Side-chain replacements in a minibinder against a YgjP-like metallopeptidase domain

The target is the YgjP-like metallopeptidase domain-containing protein from Patulibacter medicamentivorans.

Target sequence: MVPEPGRRRVHRAGDRIAVPADPELRGRALESWYRARARDEARPRLDLAATALGVDVLRLRITDTRSRWGSCSTSGTISLSWRLLLAPPECLDYVVWHEACHLIHAHHGASFWRLLESHRPHWREPAGWLRENGADLHLWLASAG

Starting binder sequence: SEERAARAAAGGPDYARYFDNLMVAAQFHALQLLEKAPPAERERIRREVYDFLKKRLPYEDSLKEVLRAVDRVVAEGRQ

Folding the sequences together gives this model.
């Protein structure tokens, strides 16, 4: 990673990562880079889940909330934390499916868990990983978000 | 690198991107800490990155590759 005077955005070329030289601008630029990447990784997963569940997603939002990894609004907006990119890819997959299941079952009842488990029978493993390791993800890049 | 390509083959594109996400985060963390770090803190920065990555990278050679990238950031940032 190479700080460059006058640079405003993150630029990737091979194994070289050019970033702003200003520490505050660098933090914001890196968050913007991760948010774009999170959208690109989350969208195909969400589309697959929506198709499999027979539901429509109104909007995908990328967030940096500390209280939860994802959410589903009553109108069908699914929100996902970009910090899921710092967890194993199974964690992003799990959160996408969890929130997509809320388009059918608004609450965590038996029918919600049966639906989720029917598509992701091993969901407890990535859920456990996020419980044990999730707090550390918010500590890293704290100035970015 | 050859190890990054091997991990992509073993875990597919998802794990290659995951490794890359961690590589960027580790280098950024090191760069931000170096803004005011005395020379003695270089080892502490390296330790913090190691402890963070060890939980997330299952392969020792992957962990070493990220630590080499961090060491380059530390060396260049203290010139």
């Amino acid at each position: 990673m190479v700080p460059e005077p006058g640079r405003r955005r993150v630029h990737r070329a091979g194994d070289r990562i050019a970033v702003p030289a200003d520490p505050e601008l660098r933090g914001r630029a890196l968050e913007s880079w991760y948010r774009a990447r999170a959208r690109d990784e989350a969208r195909p997963r969400l589309d697959l889940a929506a198709t499999a569940l027979g539901v429509d997603v109104l909007r995908l939002r990328i967030t940096d909330t500390r209280s939860r990894w994802g959410s589903c609004s009553t109108s069908g907006t699914i929100s996902l934390s970009w910090r899921l990119l710092l967890a194993p890819p199974e964690c992003l997959d799990y959160v996408v499916w969890h929130e997509a299941c809320h388009l059918i079952h608004a609450h965590h009842g038996a029918s919600f868990w049966r639906l989720l488990e029917s598509h992701r029978p091993h969901w407890r493993e990535p859920a456990g990983w996020l419980r044990e390791n999730g707090a550390d993800l918010h500590l890293w890049l704290a100035s970015a978000g | 690198s050859e190890e990054r390509a091997a991990r992509a083959a073993a875990g597919g594109p998802d794990y290659a991107r995951y490794f890359d996400n961690l590589m960027v985060a580790a280098q950024f963390h090191a760069l931000q800490l170096l803004e005011k770090a005395p020379p003695a803190e270089r080892e502490r920065i390296r330790r913090e990155v190691y402890d963070f990555l060890k939980k997330r990278l299952p392969y020792e050679d992957s962990l070493k590759e990220v630590l080499r990238a961090v060491d380059r950031v530390v060396a260049e940032g203290r010139q």

All structures and effects on binding described here are computed, and none has been tested experimentally.

The binder's E48->R mutant shows essentially unchanged predicted binding relative to the reference, meaning the best design so far, here the starting one. E48, in the third helix, only grazes the target's W140, and arginine finds no lasting partner. A charge reversal this peripheral seems to matter little, and it is not kept.

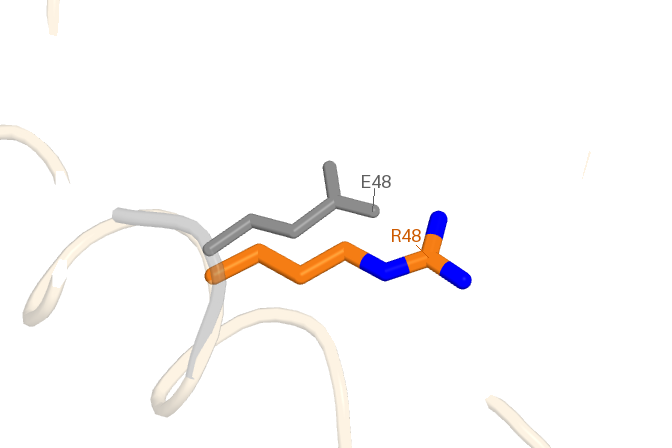
The binder's E48->R, with the old side chain gray and the new one orange; target residues, blue in these close-ups, are too distant to be drawn here. Only one of the repeated predictions is pictured each time, with dashes for its possible hydrogen bonds; a bond that most other predictions lack is treated as absent in the text.

Q32->V is expected to leave the complex about as stable as before. Q32, near the end of the binder's second helix, hydrogen-bonds to the target's R26. Valine cannot make that bond and rests against the target's A144 instead. Either the bond is worth little or the new contact compensates, and the reference stands.

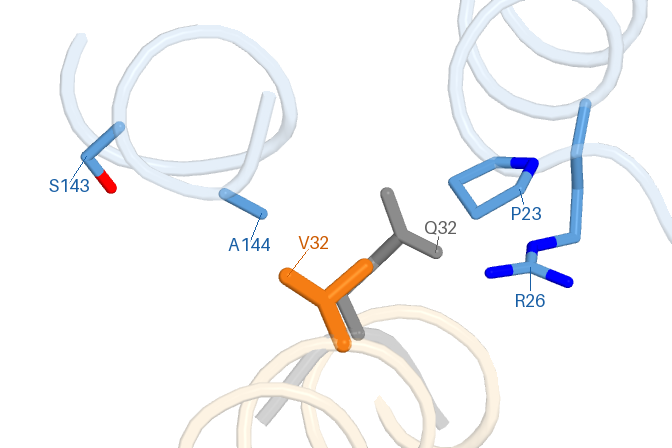
Q32->V with the target's P23, R26, S143 and A144.

Introduce L31->F + F52->W and you get no real shift in predicted binding. Phenylalanine at 31 meets the same target residues as leucine, M1, P3 and R26, while tryptophan at 52 keeps the target's W140 but loses L137. The extra bulk reaches no new partner at either site, and neither replacement is retained.

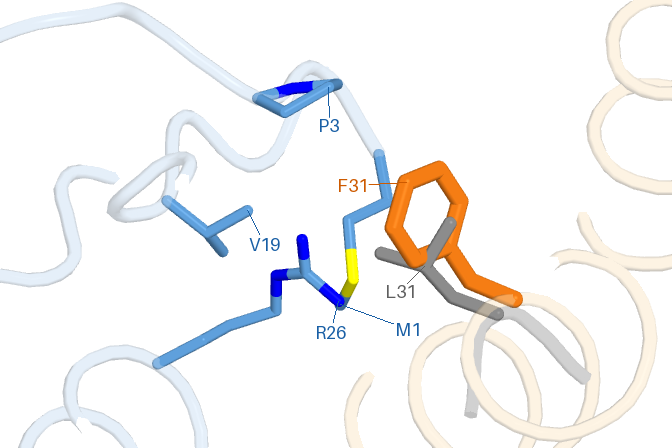
L31->F with the target's M1, P3, V19 and R26.

The H29->F + L31->F mutant also shows little change in modeled binding. Phenylalanine at 29 lies against the target's W140 just as histidine does, and F31 again reproduces the leucine's contacts. One ring apparently serves about as well as another beside W140, so the reference stays.

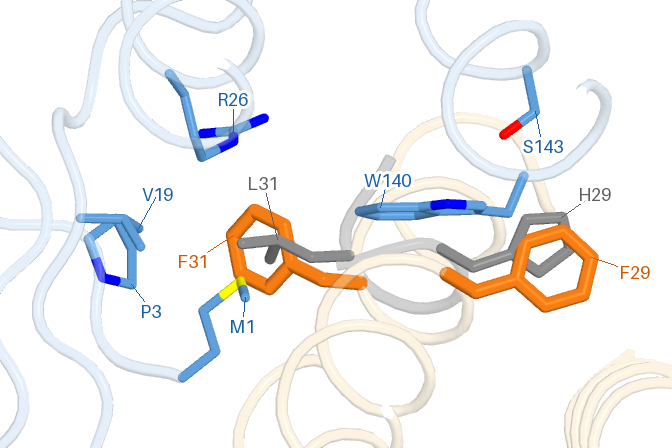
L31->F and H29->F with the target's M1, P3, V19, R26, W140 and S143.

F52->N is expected to make little difference to the complex. The small polar side chain still touches the target's W140 but lets go of L137, while the binder's R56 gains contact with W140 and a hydrogen bond to the target's D136 backbone. Position 52 does not seem to need a large hydrophobic group. The replacement is set aside.

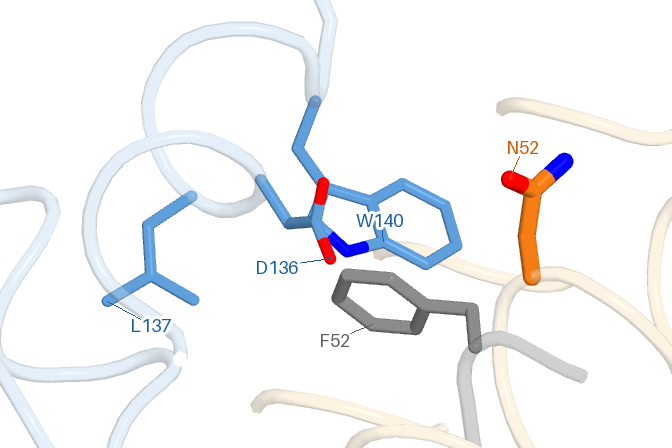
F52->N with the target's D136, L137 and W140.

With Y18->R + V24->M + A25->I, what you get is a decline in predicted binding. Y18 lies along the target's L86, A87, P88 and P89, a largely nonpolar stretch well suited to a flat ring, and arginine retains only P89. M24 trades the target's Y34 for R12. I25 reaches additional hydrophobic residues but loses the backbone hydrogen bond that A25 makes with the target's Y34. The binder shifts, breaking its D14 salt bridge to the target's R45. Lost tyrosine packing and crowding by the larger side chains are both plausible causes, and all three replacements are dropped.

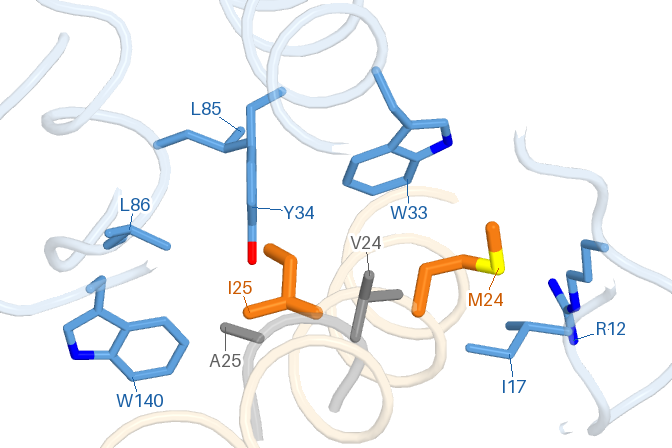
V24->M and A25->I with the target's R12, I17, W33, Y34, L85, L86 and W140.

The N21->L + V73->Y mutant shows better predicted binding. N21, midway along the second helix, hydrogen-bonds to the target's R37 and the backbone of L85. Leucine gives up those bonds for nonpolar contact with W33, Y34, R37 and L85, and the neighboring binder residue D20 loses its salt bridge to R37. In the fourth helix, V73 hardly reaches the target's M1, whereas the longer tyrosine settles against P3. This comparison cannot apportion the gain, and both replacements go into the new reference.

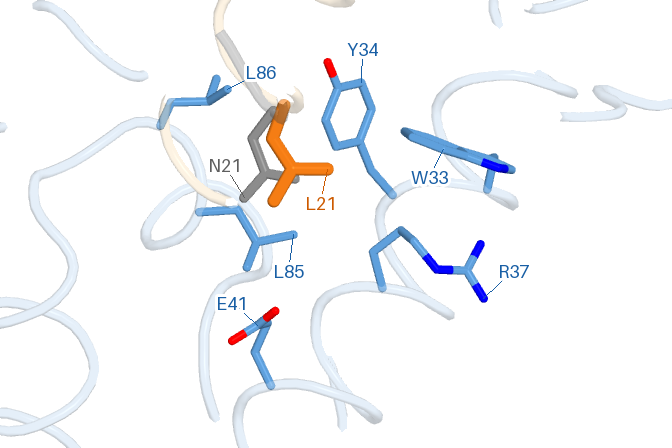
N21->L with the target's W33, Y34, R37, E41, L85 and L86.

D14->E + R46->Q + F52->H is expected to strengthen the complex. Glutamate at 14 preserves the salt bridge to the target's R45 and the contact with P89, though it now sits near the like charge of the target's E90 instead of E41. R46 has no stable partner, but glutamine touches the target's M1 and hydrogen-bonds to its backbone. H52 gives up the phenylalanine's contacts with the target's L139 and W140. The new bond to M1 is an attractive explanation, though nothing isolates it. All three are carried forward as the reference.

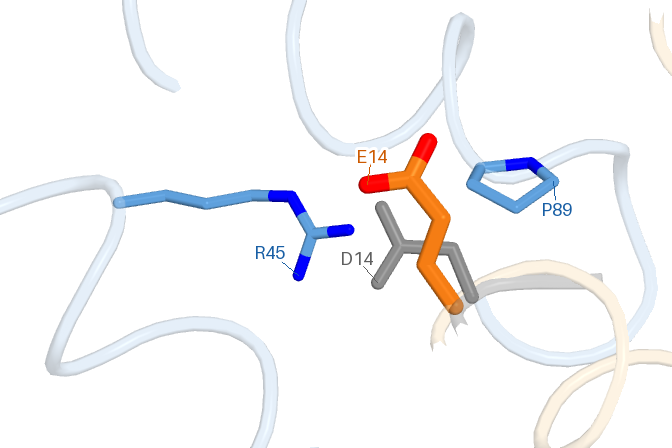
D14->E with the target's R45 and P89.

Make E3->S + Q32->P and predicted binding hardly moves. Serine removes a negative charge in the binder's first helix from the vicinity of the target's E125, and proline removes the hydrogen bond to the target's R26. Neither new residue holds a target contact. The effects may cancel or may both be small, the latter agreeing with the valine result at 32. The reference is unchanged.

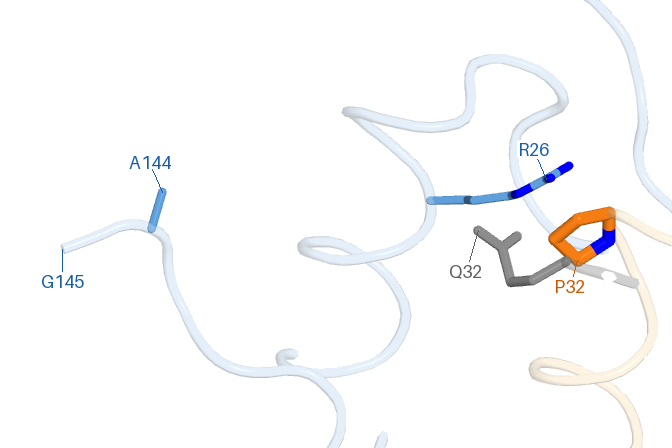
Q32->P with the target's R26, A144 and G145.

The A25->L mutant shows about the same computed binding. Leucine keeps the backbone hydrogen bond to the target's Y34 and the contact with W140, and adds L86. So there is room for more than a methyl group here, and size at 25 alone is unlikely to explain the earlier decline with isoleucine. Filling that room brings no evident benefit, and alanine stays.

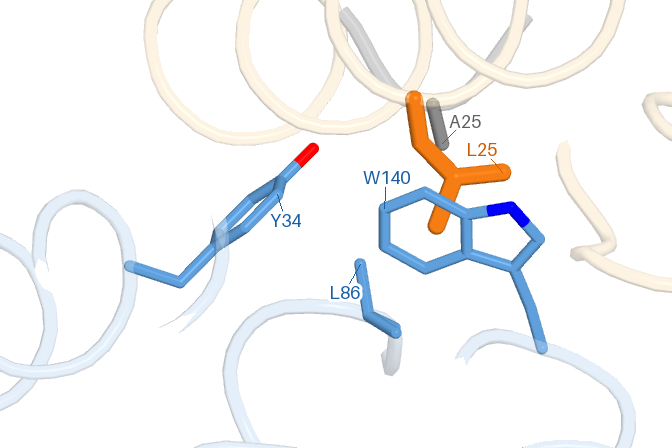
A25->L with the target's Y34, L86 and W140.

F28->I + K64->R is expected to weaken the complex. The ring of F28 sits among the target's M1, R26, L30, W140 and L141, and the shorter, branched isoleucine reaches only M1 and L30. The binder's L31 also loses M1. Arginine at 64 keeps the lysine's contact with the target's D136 and adds a salt bridge. The underfilled site around 28 is the likelier cause, although the two were not tried separately. Neither is kept.

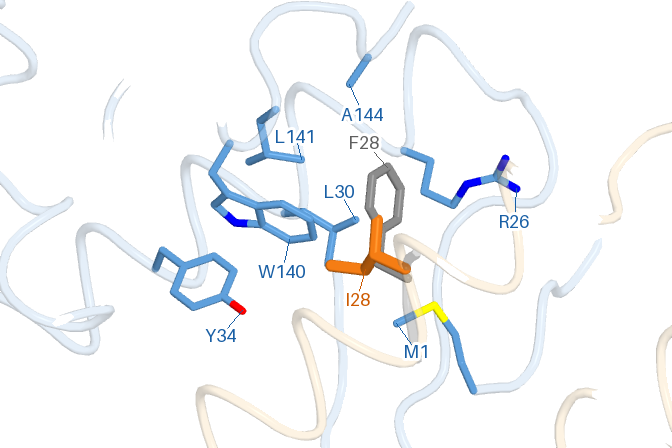
F28->I with the target's M1, R26, L30, Y34, W140, L141 and A144.

Put in Y15->H and you see no appreciable shift in predicted binding. Like tyrosine, histidine leans on the target's P89 and hydrogen-bonds to E90, although it packs less against that glutamate. A ring with a hydrogen-bond donor may be all this site asks for. The reference keeps tyrosine.

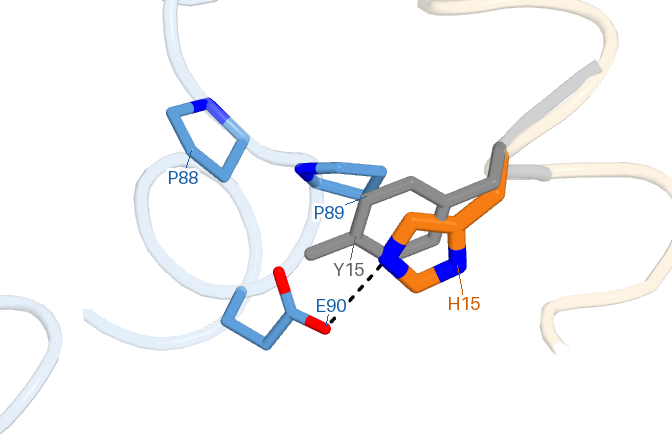
Y15->H with the target's P88, P89 and E90.

The R7->E + Q32->K mutant shows much poorer predicted binding. R7, in the first helix, forms a salt bridge with the target's E90, which glutamate cannot do. Lysine at 32 loses the hydrogen bond to the target's R26 and merely brushes S143. The binder's Y15 and Y18 also lose packing against the target's E90 and L86, respectively. Since valine and proline at 32 forfeit the R26 bond without evident cost, charge is the better suspect: each replacement puts a like charge where the old partner might repel it. Both are discarded.

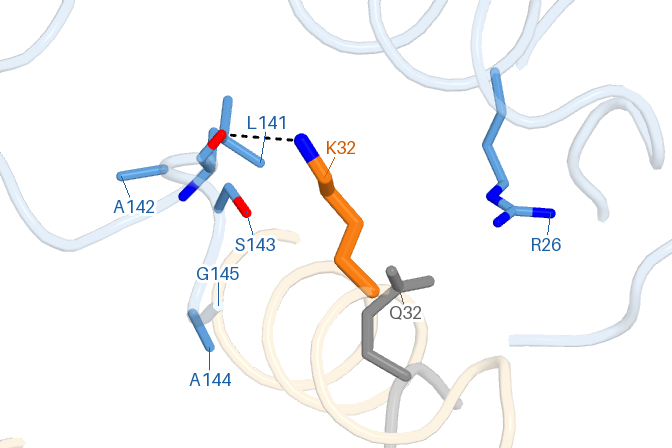
Q32->K with the target's R26, L141, A142, S143, A144 and G145.

L31->Y + E43->L + D61->Y is expected to weaken the complex considerably. Tyrosine at 31 retains the target's P3 and R26 but loses M1. Positions 43 and 61 have no persistent target contact before or after. Phenylalanine was tolerated at 31, so the hydroxyl may fit poorly, or the distant replacements may disturb the binder itself. The contacts do not account for so large a drop, and the reference stands.

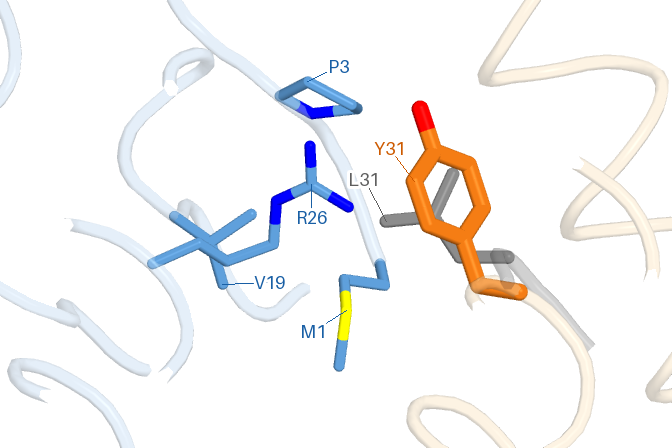
L31->Y with the target's M1, P3, V19 and R26.

Introduce L21->N, restoring the original residue, and you get an improvement in predicted binding. Asparagine gives up the leucine's contact with the target's W33 but recovers the hydrogen bonds to R37 and the L85 backbone, and the binder's D20 regains its salt bridge to R37. Despite the aromatic neighbors, this site appears to prefer an amide that satisfies its polar groups. That suggests the earlier gain from N21->L + V73->Y came from the tyrosine, although the background has since changed. This mutant becomes the reference.

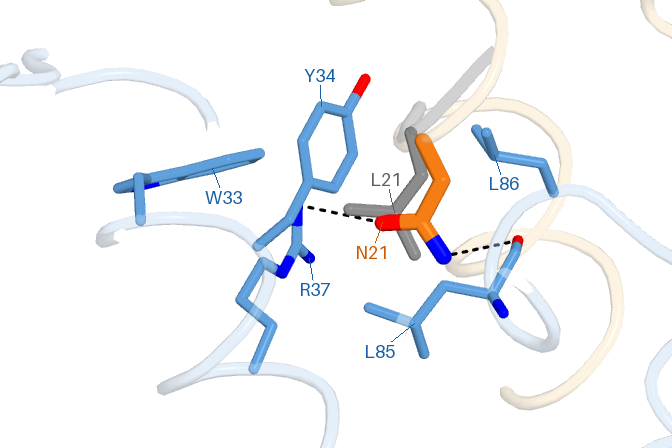
L21->N with the target's W33, Y34, R37, L85 and L86.

The E3->D + R7->N mutant shows largely unchanged modeled binding. Aspartate at 3 no longer sits close to the target's E125, and asparagine at 7 abandons the arginine's salt bridges to the target's E90 and E125. Those bridges appear dispensable, unless relief of repulsion at 3 offsets their loss. Either way, the large drop with R7->E + Q32->K probably reflects more than a missing salt bridge. The pair is not adopted.

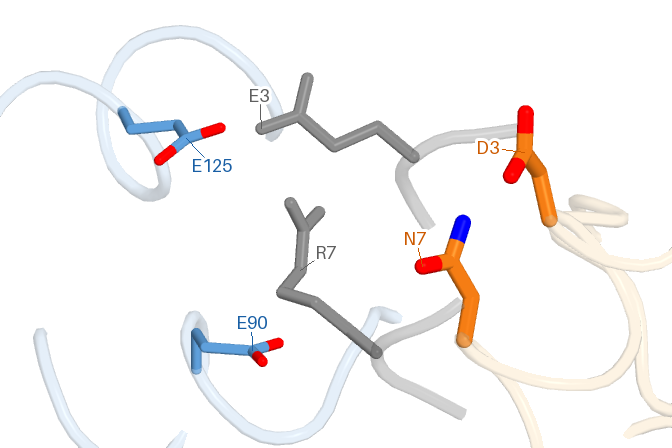
R7->N and E3->D with the target's E90 and E125.

L22->P + V24->I + A25->M is expected to weaken the complex severely. In the reference, L22 touches the target's L86, V24 rests on W33 and Y34, and A25 meets Y34 and W140. The mutant cannot be placed reliably on the target, so its contacts are unknown. Proline lacks the backbone NH that a mid-helix position needs and may distort the main binding helix, though the other two replacements could contribute. None is kept.

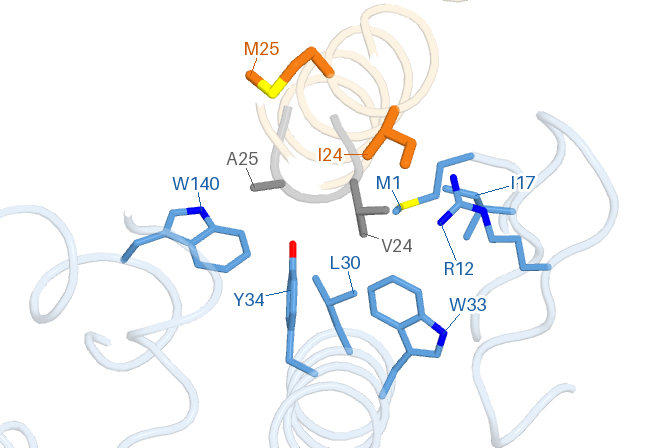
V24->I and A25->M, with the mutant laid onto the reference's pose, beside the target's M1, R12, I17, L30, W33, Y34 and W140.

The best design overall is the one obtained by restoring N21, and it differs from the start by D14->E + R46->Q + F52->H + V73->Y. It is predicted to bind much better than the starting design, with a confidently modeled interface. Neither H52 nor Y73 holds a steady target contact in it, so contacts explain the gain only in part.

Final binder sequence: SEERAARAAAGGPEYARYFDNLMVAAQFHALQLLEKAPPAERERIQREVYDHLKKRLPYEDSLKEVLRAVDRYVAEGRQ

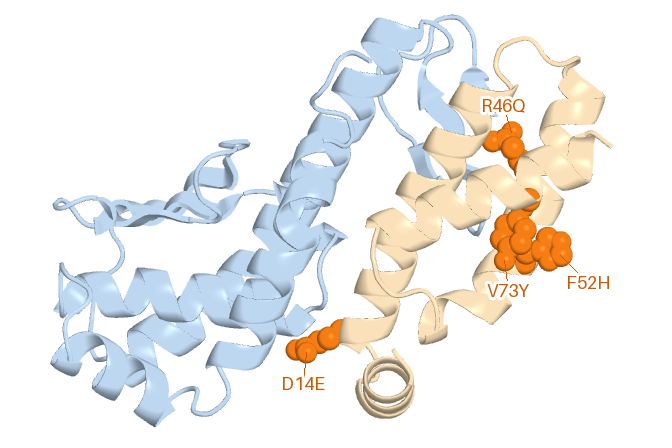
The whole final complex, with the target pale blue, the binder pale orange and the side chains that differ from the start as orange spheres.

For this target, the predictions favor a binder whose second helix carries the interface. The clearest preference is for asparagine over leucine at 21, bonding to the target's R37 and L85 backbone, with the binder's D20 pairing with R12 and R37 alongside. Evidence from combined replacements supports tyrosine at 18 along the target's L86 to P89, and phenylalanine at 28 among M1, R26, L30, W140 and L141. Nonpolar residues at 22, 24, 25 and 31 complete this face, with alanine or leucine acceptable at 25 and leucine or phenylalanine at 31. Toward the edges, the best model has an acid at 14 for the target's R45, a hydrogen-bonding ring at 15 for E90, and glutamine at 46 for the M1 backbone, while 48 and 52 are permissive.

The changes to avoid, all inferred from mutants with several replacements, are proline in the middle of the second helix, loss of the rings at 18 or 28, enlarging 24 and 25 together, and like charges facing the target's E90 or R26. Tyrosine at 31 combined with hydrophobic replacements at 43 and 61 is also predicted to be costly.